Interviewer: The target is the YcgL domain-containing protein P873_08430 from Xanthomonadales, or possibly one domain of it.

Target sequence: MQAFVYKSLRRQGSYLYLARRDDFSTVPEPVLAPLGRLEFVLEFALTADRRLAQADPAVVRRNLTDRGFHLQVPPTMPDPMVDG

Starting antibody Fv, each chain numbered sequentially: VH: QVQLVESGGGVVQPGRSLRLSCAASGFTFSSYEMHWVRQTPDRGLEWVAIILDGGDEAFYADSVKGRFTISRDNYKNTLYLQMNSLRAEDTAVYFCARDLLTDSGGDFFDYWGQGTLVTVSS VL: DIQMTQSPSTLSASVGDRVTITCRASQSISNYLAWYQQKPGKAPKLLIYKASTLYTGVPSRFSGSGSGTEFTLTISGLQPDDFVTYYCLQSRVGSTFGQGTKVEIK

This is the structural model for those sequences.
């Protein structure tokens, strides 16, 4: 499936993924309103073997299939080599 | 009083380059996102590009992506548009515009310059 | 891209009339809609932002309404200086202007 990625200019580090380009009809207003202006970043194929730097691709695929969108917020992921 | 003054427009041949400048005064330039917008009689107003207040991120309309580069010098209070590989359809009046800062959504342009004319013709 | 369609393209009216201009978005843009006025040979001026918020210094005869995909600009009691061109702008994703509406004296 294809994923269309938008960067929030207001909430730095937040990205919105859509299943259809520019189709915000499936995104609830409480999700959209805090994001402010969006800018299109890229389109990519979300295949079964796709890796994502800051998200679980299976979760993203499920959300896009079930809701039509996925919201990615800034990660606070510990470095396993340091925290371990 | 907020002022934006564009310069650098002129007549150039297709395939050539031109650099526009926008001198800003009357506000804290480094705190504002800035835009370029262009206008023709037949296509009306077209947004061209945005640059964030630090100058480290920029976004472009598809029609100019890869050919135009927006940049800023926050010490000189100046916004720039480098236009490469110019085409006839780039002929327009080019405006710089200041983003209206809002906490709750969308970016809108409250102050505009007077515009500078770019003509791309043989 | 999100397309913006203004209607009508041209509107004939008299001083004192109430007129409405409509803008339609191809996708929902919530309230990320602005209205601009442009006099010939001048840069556009912001009238309304966030669909219905009047910009500082703009006369109260201008008002905006709408949300989602349909928006209106209303001018109550046209003045001689209002017979110019009006544009809507969406800023939900990037920025896209409508094609403009020219208000002409009847």
């Amino acid at each position: 499936m294809q994923a269309f990625v938008y960067k929030s200019l207001r909430r730095q580090g937040s990205y919105l993924y859509l299943a259809r380009r520019d189709d915000f009809s499936t995104v609830p207003e409480p999700v959209l309103a805090p994001l402010g202006r969006l800018e299109f970043v890229l389109e990519f194929a979300l295949t079964a073997d796709r890796r994502l730097a800051q998200a679980d691709p299976a979760v993203v695929r499920r959300n896009l299939t079930d809701r039509g969108f996925h919201l990615q917020v800034p990660p606070t992921m510990p470095d396993p080599m340091v925290d371990g | 009083q907020v002022q934006l003054v564009e310069s650098g427009g002129g007549v150039v041949q297709p395939g050539r380059s031109l650099r526009l400048s926008c001198a800003a005064s009357g506000f804290t330039f480094s705190s504002y996102e800035m835009h370029w917008v262009r206008q023709t009689p037949d296509r009306g107003l077209e947004w061209v590009a945005i640059i964030l207040d630090g100058g480290d991120e920029a976004f472009y309309a598809d029609s100019v992506k890869g050919r135009f580069t927006i940049s800023r010098d926050n010490y000189k209070n100046t916004l720039y548009l480098q236009m490469n590989s110019l085409r006839a359809e780039d002929t327009a009046v080019y405006f710089c515009a200041r983003d209206l800062l809002t906490d709750s959504g969308g970016d809108f342009f409250d102050y505009w310059g007077q515009g500078t004319l770019v003509t791309v013709s043989s | 891209d999100i397309q913006m369609t203004q209607s009508p393209s041209t509107l004939s009216a008299s001083v004192g009339d109430r007129v409405t201009i409509t803008c339609r978005a191809s996708q929902s843009i919530s309230n990320y809609l602005a209205w601009y006025q442009q006099k010939p040979g001048k840069a556009p001026k912001l009238l309304i932002y966030k669909a219905s918020t009047l910009y500082t210094g703009v006369p109260s005869r201008f008002s905006g309404s709408g949300s989602g995909t349909e928006f209106t600009l209303t001018i109550s009691g046209l003045q001689p200086d209002d017979f110019v061109t009006y544009y809507c702008l969406q800023s939900r994703v990037g920025s896209t202007f409508g094609q403009g509406t020219k208000v002409e004296i009847k």

Designer: All structures and binding effects here are computed predictions, with no experimental measurement behind them.

Interviewer: What happens with heavy-chain S31K in CDR-H1, plus G105E and F108G in CDR-H3?

Designer: A predicted gain, so this mutant becomes the baseline. Gly105 only grazes the target, whereas Glu105 rests against its loop residue Arg10, a suitably opposite charge. Positions 31 and 108 make no steady contact before or after, but credit cannot be divided among the three.

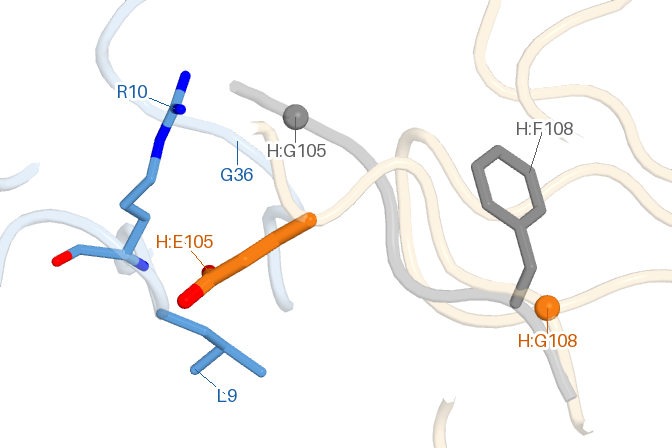
Heavy-chain G105E and F108G near target Arg10, with old side chains gray, new ones orange and target residues blue. These views use one predicted model apiece and draw its polar contacts as dashes; the text goes by what most predictions agree on, which may be fewer bonds.

Interviewer: And heavy-chain E57L and S104G with light-chain R92S?

Designer: That ranks far lower. In CDR-H2, Leu57 still touches target Lys7 but cannot form glutamate's salt bridge. In CDR-L3, Ser92 keeps the backbone hydrogen bond to target Leu38 but loses arginine's packing there and its bond to Gly36. Gly104's new backbone bond to target Arg37 apparently cannot compensate.

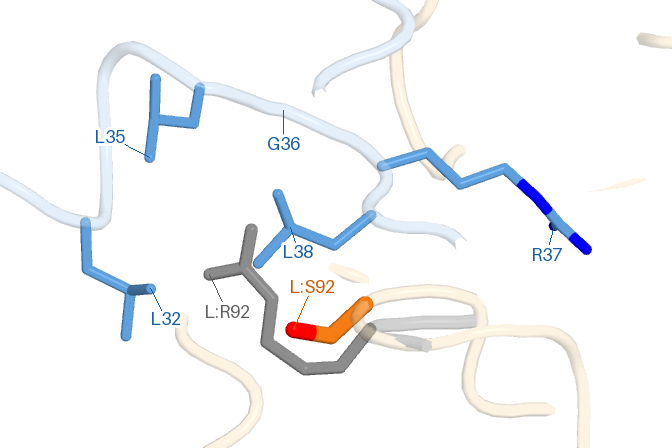
Light-chain R92S near target Gly36 and Leu38.

Interviewer: How about heavy-chain L52G and E105S with light-chain G94S?

Designer: It underperforms in silico. Removing the CDR-H2 leucine nearly eliminates that position's hydrophobic contact with target Leu9. Ser105 trades packing on target Arg10 for a hydrogen bond to Arg37's backbone. Ser94 preserves glycine's backbone bonds, so the lost packing is the likelier cause.

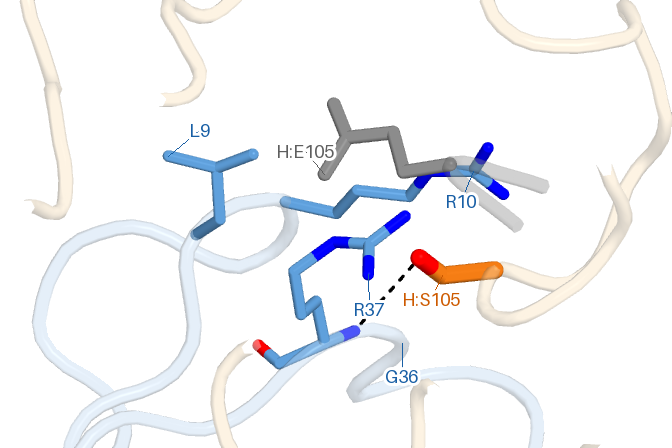
Heavy-chain E105S near target Arg10 and Arg37.

Interviewer: What of heavy-chain S104R with light-chain V93I and G94E?

Designer: The prediction is essentially unchanged, and the baseline stays. Arg104 gains packing on target Leu9, while Ile93 holds Phe24 and Leu38 but loses Tyr6. Glu94 packs against target Glu39, bringing like charges together. These effects may cancel.

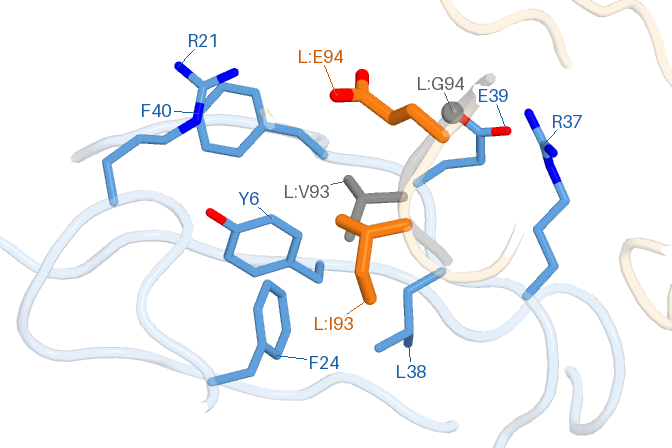
Light-chain G94E and V93I near target Phe24, Leu38 and Glu39.

Interviewer: Take heavy-chain F59M with light-chain R92Y and V93M.

Designer: A large predicted loss, with no reliable binding arrangement. In the baseline, CDR-H2's Phe59 lies across target Lys7, Leu9 and Glu39, and Arg92 and Val93 both press on target Leu38. Disturbing both patches may be too much, though no single replacement can be blamed.

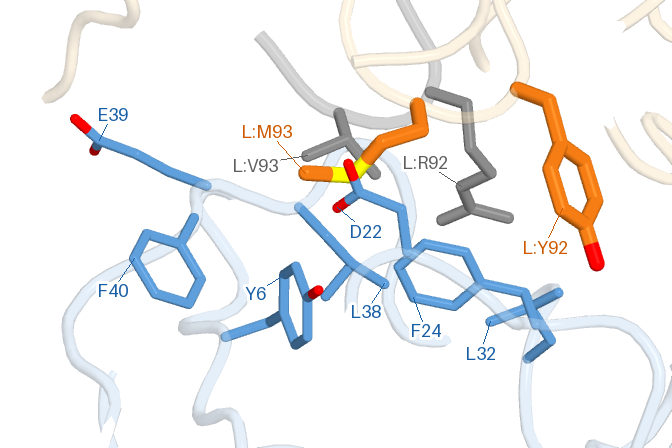
Light-chain V93M and R92Y near target Phe24 and Leu38.

Interviewer: What about heavy-chain E57D and F59I with light-chain S28N?

Designer: This comes out far behind in the prediction. The shorter Asp57 bonds to target Gln12, giving up the Lys7 salt bridge. Ile59 keeps target Leu9 and Glu39 and adds Arg37, but also loses Lys7, which plausibly matters. CDR-L1 position 28 merely brushes the target either way.

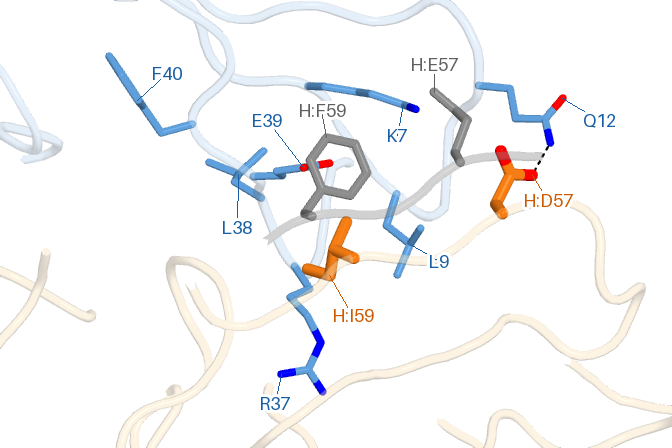
Heavy-chain F59I and E57D near target Lys7, Leu9 and Gln12.

Interviewer: And heavy-chain F59L and S104A with light-chain G94D?

Designer: It ranks lower. Leu59, like isoleucine, reaches target Arg37 but loses Lys7, suggesting that the flat ring spans this surface better. Ala104 makes little contact, and Asp94 retains the backbone bonds. Heavy-chain Asp62 also loses its salt bridge to target Arg21.

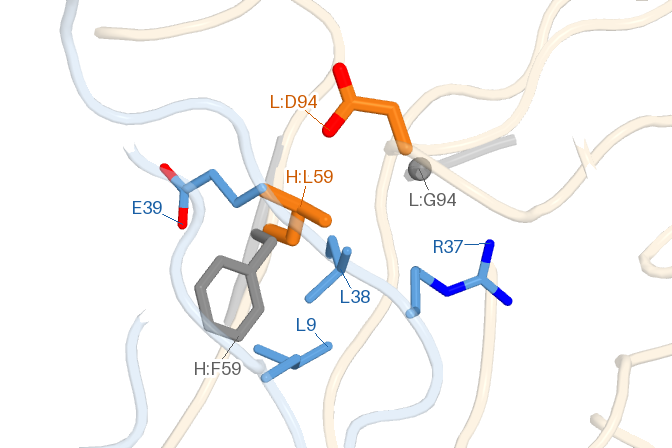
Heavy-chain F59L and light-chain G94D near target Leu9 and Glu39, with the old binder laid onto the new pose.

Interviewer: How does heavy-chain I50T fare with light-chain V93M and S95T?

Designer: It outperforms the baseline in silico and replaces it. Thr50, in CDR-H2, and Thr95 both give up contacts with target Arg37, which now forms a salt bridge with heavy-chain Glu33. That may suit an arginine better than isoleucine packing does. Met93 keeps only target Phe24, which light-chain Ile2 now touches too. No replacement is isolated here.

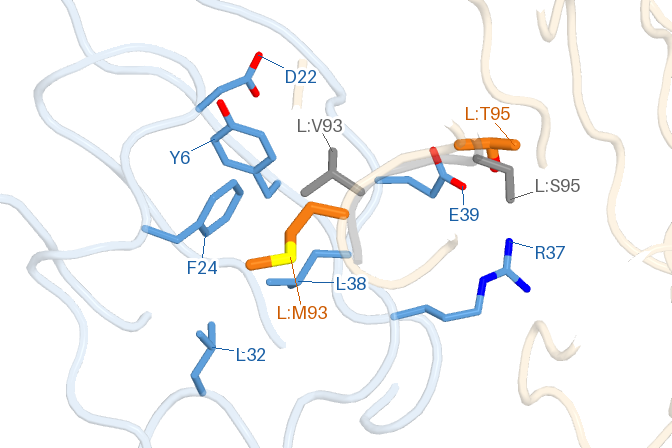
Light-chain V93M and S95T near target Phe24, Arg37 and Glu39.

Interviewer: What does light-chain R92N do alone?

Designer: It is predicted to be very harmful, leaving no dependable pose. In this baseline, Arg92 pairs with Glu29 and packs on Leu32 in the target's helix, while bonding to Leu38's backbone. Asparagine could still make a backbone bond, so the missing length and positive charge probably explain the loss.

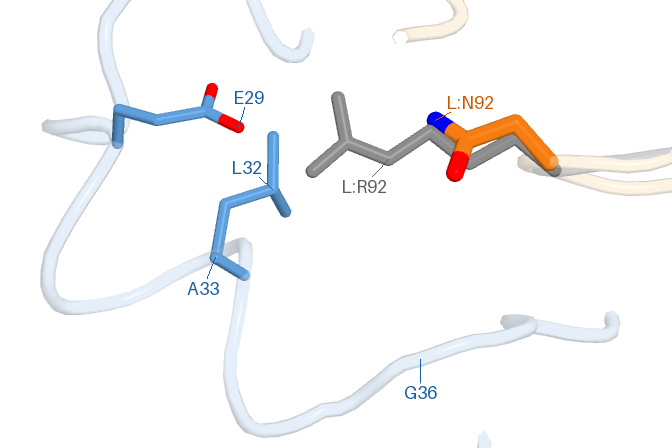
Light-chain R92N near target Glu29 and Leu32, with the mutant laid onto the earlier design's pose.

Interviewer: Consider heavy-chain F59Y with light-chain Y32W and R92L.

Designer: It ranks far lower, and its placement is uncertain. CDR-L1's Tyr32 normally hydrogen-bonds to target Arg10 and lies against Gly36 and Arg37. Tryptophan is bulkier and lacks that hydroxyl, while Tyr59 adds one to a packing ring. Leu92 cannot pair with target Glu29, which might be damaging enough.

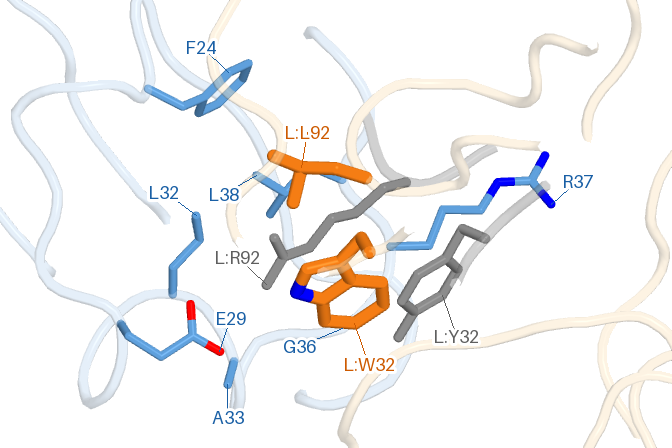
Light-chain R92L and Y32W near target Glu29, Gly36 and Arg37.

Interviewer: And light-chain Y32F, R92F and G94Y?

Designer: Another large predicted loss, without a trustworthy pose. Phe32 lacks the hydroxyl for target Arg10, Phe92 lacks the charge for Glu29, and Tyr94 adds bulk where glycine meets Leu38's backbone. Their separate effects are unknown.

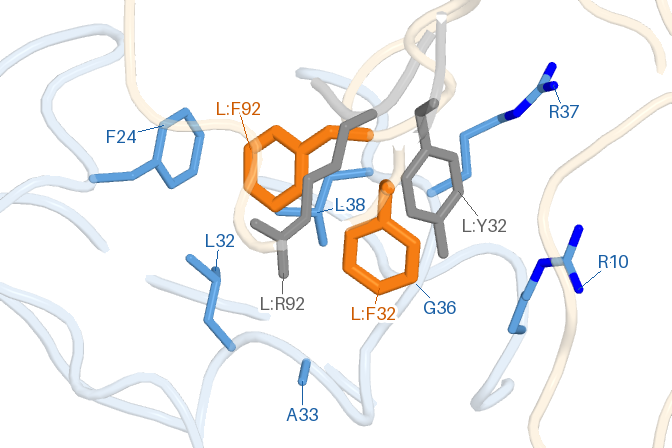
Light-chain R92F and Y32F near target Arg10, Leu32 and Gly36.

Interviewer: What about heavy-chain F59W and G106F with light-chain S91N?

Designer: It underperforms badly in silico, even with Arg92 intact, and no convincing complex emerges. Trp59 may be too large for the target's Lys7, Leu9 and Glu39 patch. Gly106 and Ser91 both skim target Arg37, so enlarging them might cause crowding.

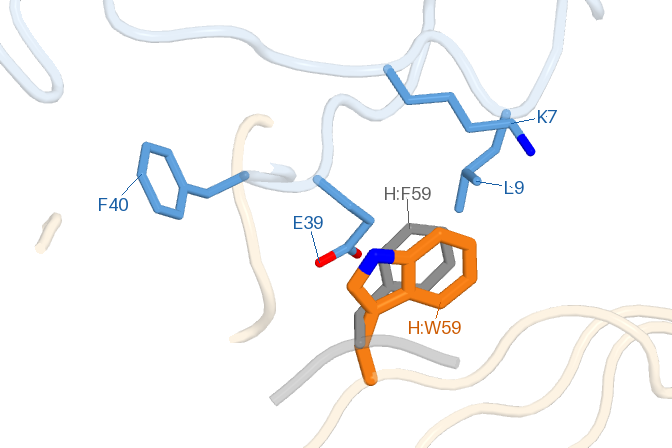
Heavy-chain F59W near target Lys7, Leu9 and Glu39.

Interviewer: Now heavy-chain F59D and D99L with light-chain R92Y?

Designer: Far behind in the prediction, with its position unresolved. Asp59 swaps a packing ring for a negative charge that could repel target Glu39, and Tyr92 forfeits the Glu29 salt bridge. Asp99, in CDR-H3, hardly touches target Arg37, so leucine's effect there is unclear.

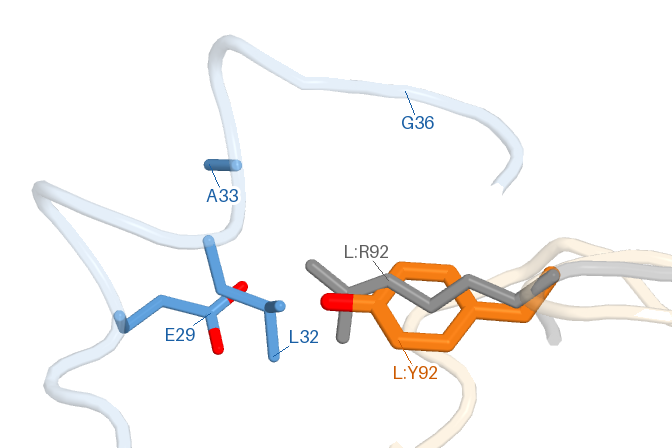
Light-chain R92Y near target Glu29 and Leu32, with the mutant laid onto the earlier design's pose.

Interviewer: How about heavy-chain S104H with light-chain S91N and G94R?

Designer: A predicted loss, despite new contacts. His104 reaches target Leu9, Arg10 and Arg37, where serine has no steady partner, and Asn91 settles against Arg37. Arg94 packs on target Phe40 but approaches the like-charged Arg21, while light-chain Ile2 and Gln27 lose their packing on Phe24. Those costs may dominate.

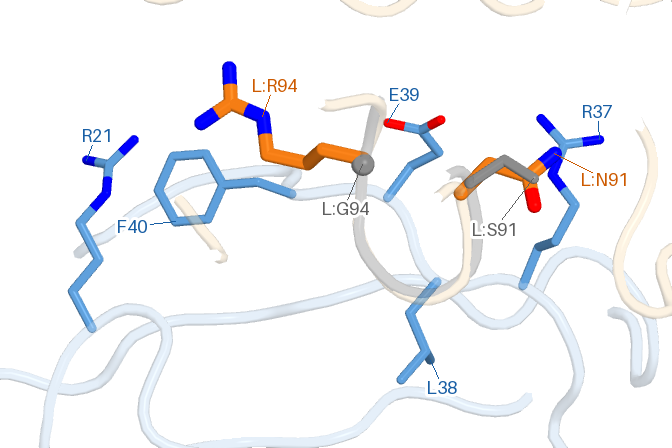
Light-chain G94R and S91N near target Arg21, Arg37 and Phe40.

Interviewer: And heavy-chain D99N alone?

Designer: It is predicted to be helpful and becomes the baseline. The replacement removes a negative charge while preserving size. Both residues only graze target Arg37, so the contacts do not explain the gain.

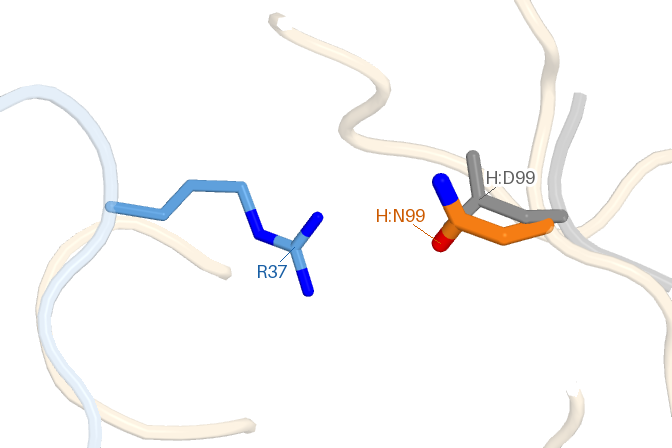
Heavy-chain D99N near target Arg37.

Interviewer: Which design comes out best overall?

Designer: That one, which ranks far higher than the start and has a confidently predicted interface. It carries heavy-chain S31K, I50T, D99N, G105E and F108G, with light-chain V93M and S95T.

Its sequence is: VH: QVQLVESGGGVVQPGRSLRLSCAASGFTFSKYEMHWVRQTPDRGLEWVATILDGGDEAFYADSVKGRFTISRDNYKNTLYLQMNSLRAEDTAVYFCARNLLTDSEGDGFDYWGQGTLVTVSS VL: DIQMTQSPSTLSASVGDRVTITCRASQSISNYLAWYQQKPGKAPKLLIYKASTLYTGVPSRFSGSGSGTEFTLTISGLQPDDFVTYYCLQSRMGTTFGQGTKVEIK

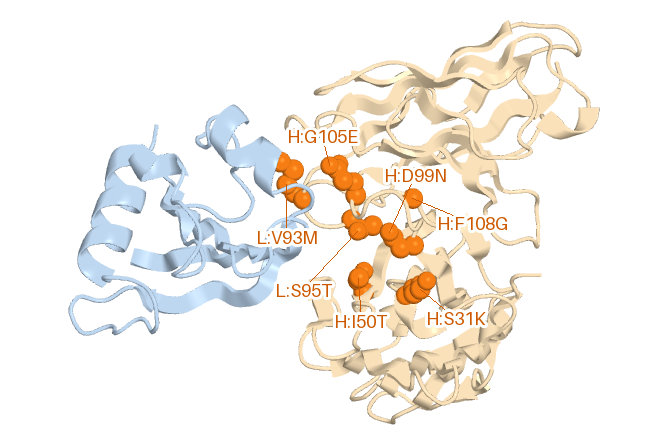
The whole final complex, with the target pale blue, the binder pale orange and side chains that differ from the start as orange spheres.

Interviewer: What does this target want from a binder?

Designer: The predictions favor a long, positive side chain at light-chain 92, where arginine meets target Glu29 and Leu32. That has direct support from a single replacement. They also favor heavy-chain Phe59 and Leu52 over target Leu9, though those positions change only alongside others.

The best model answers the target's positive residues with heavy-chain acids: Glu57 for Lys7, Glu105 for Arg10, Glu33 for Arg37 and Asp62 for Arg21. At heavy-chain 99, however, neutral asparagine is preferred. On the light chain, Tyr32 bonds to target Arg10, hydrophobic Met93 and Ile2 cover Phe24, and the backbones of Arg92 and Gly94 pair with Leu38 on a target strand.

The predictions argue against replacing light-chain Arg92 and, less directly, against changing heavy-chain Phe59, shortening or neutralizing heavy-chain Glu57, or adding contacts at the price of placing like charges together.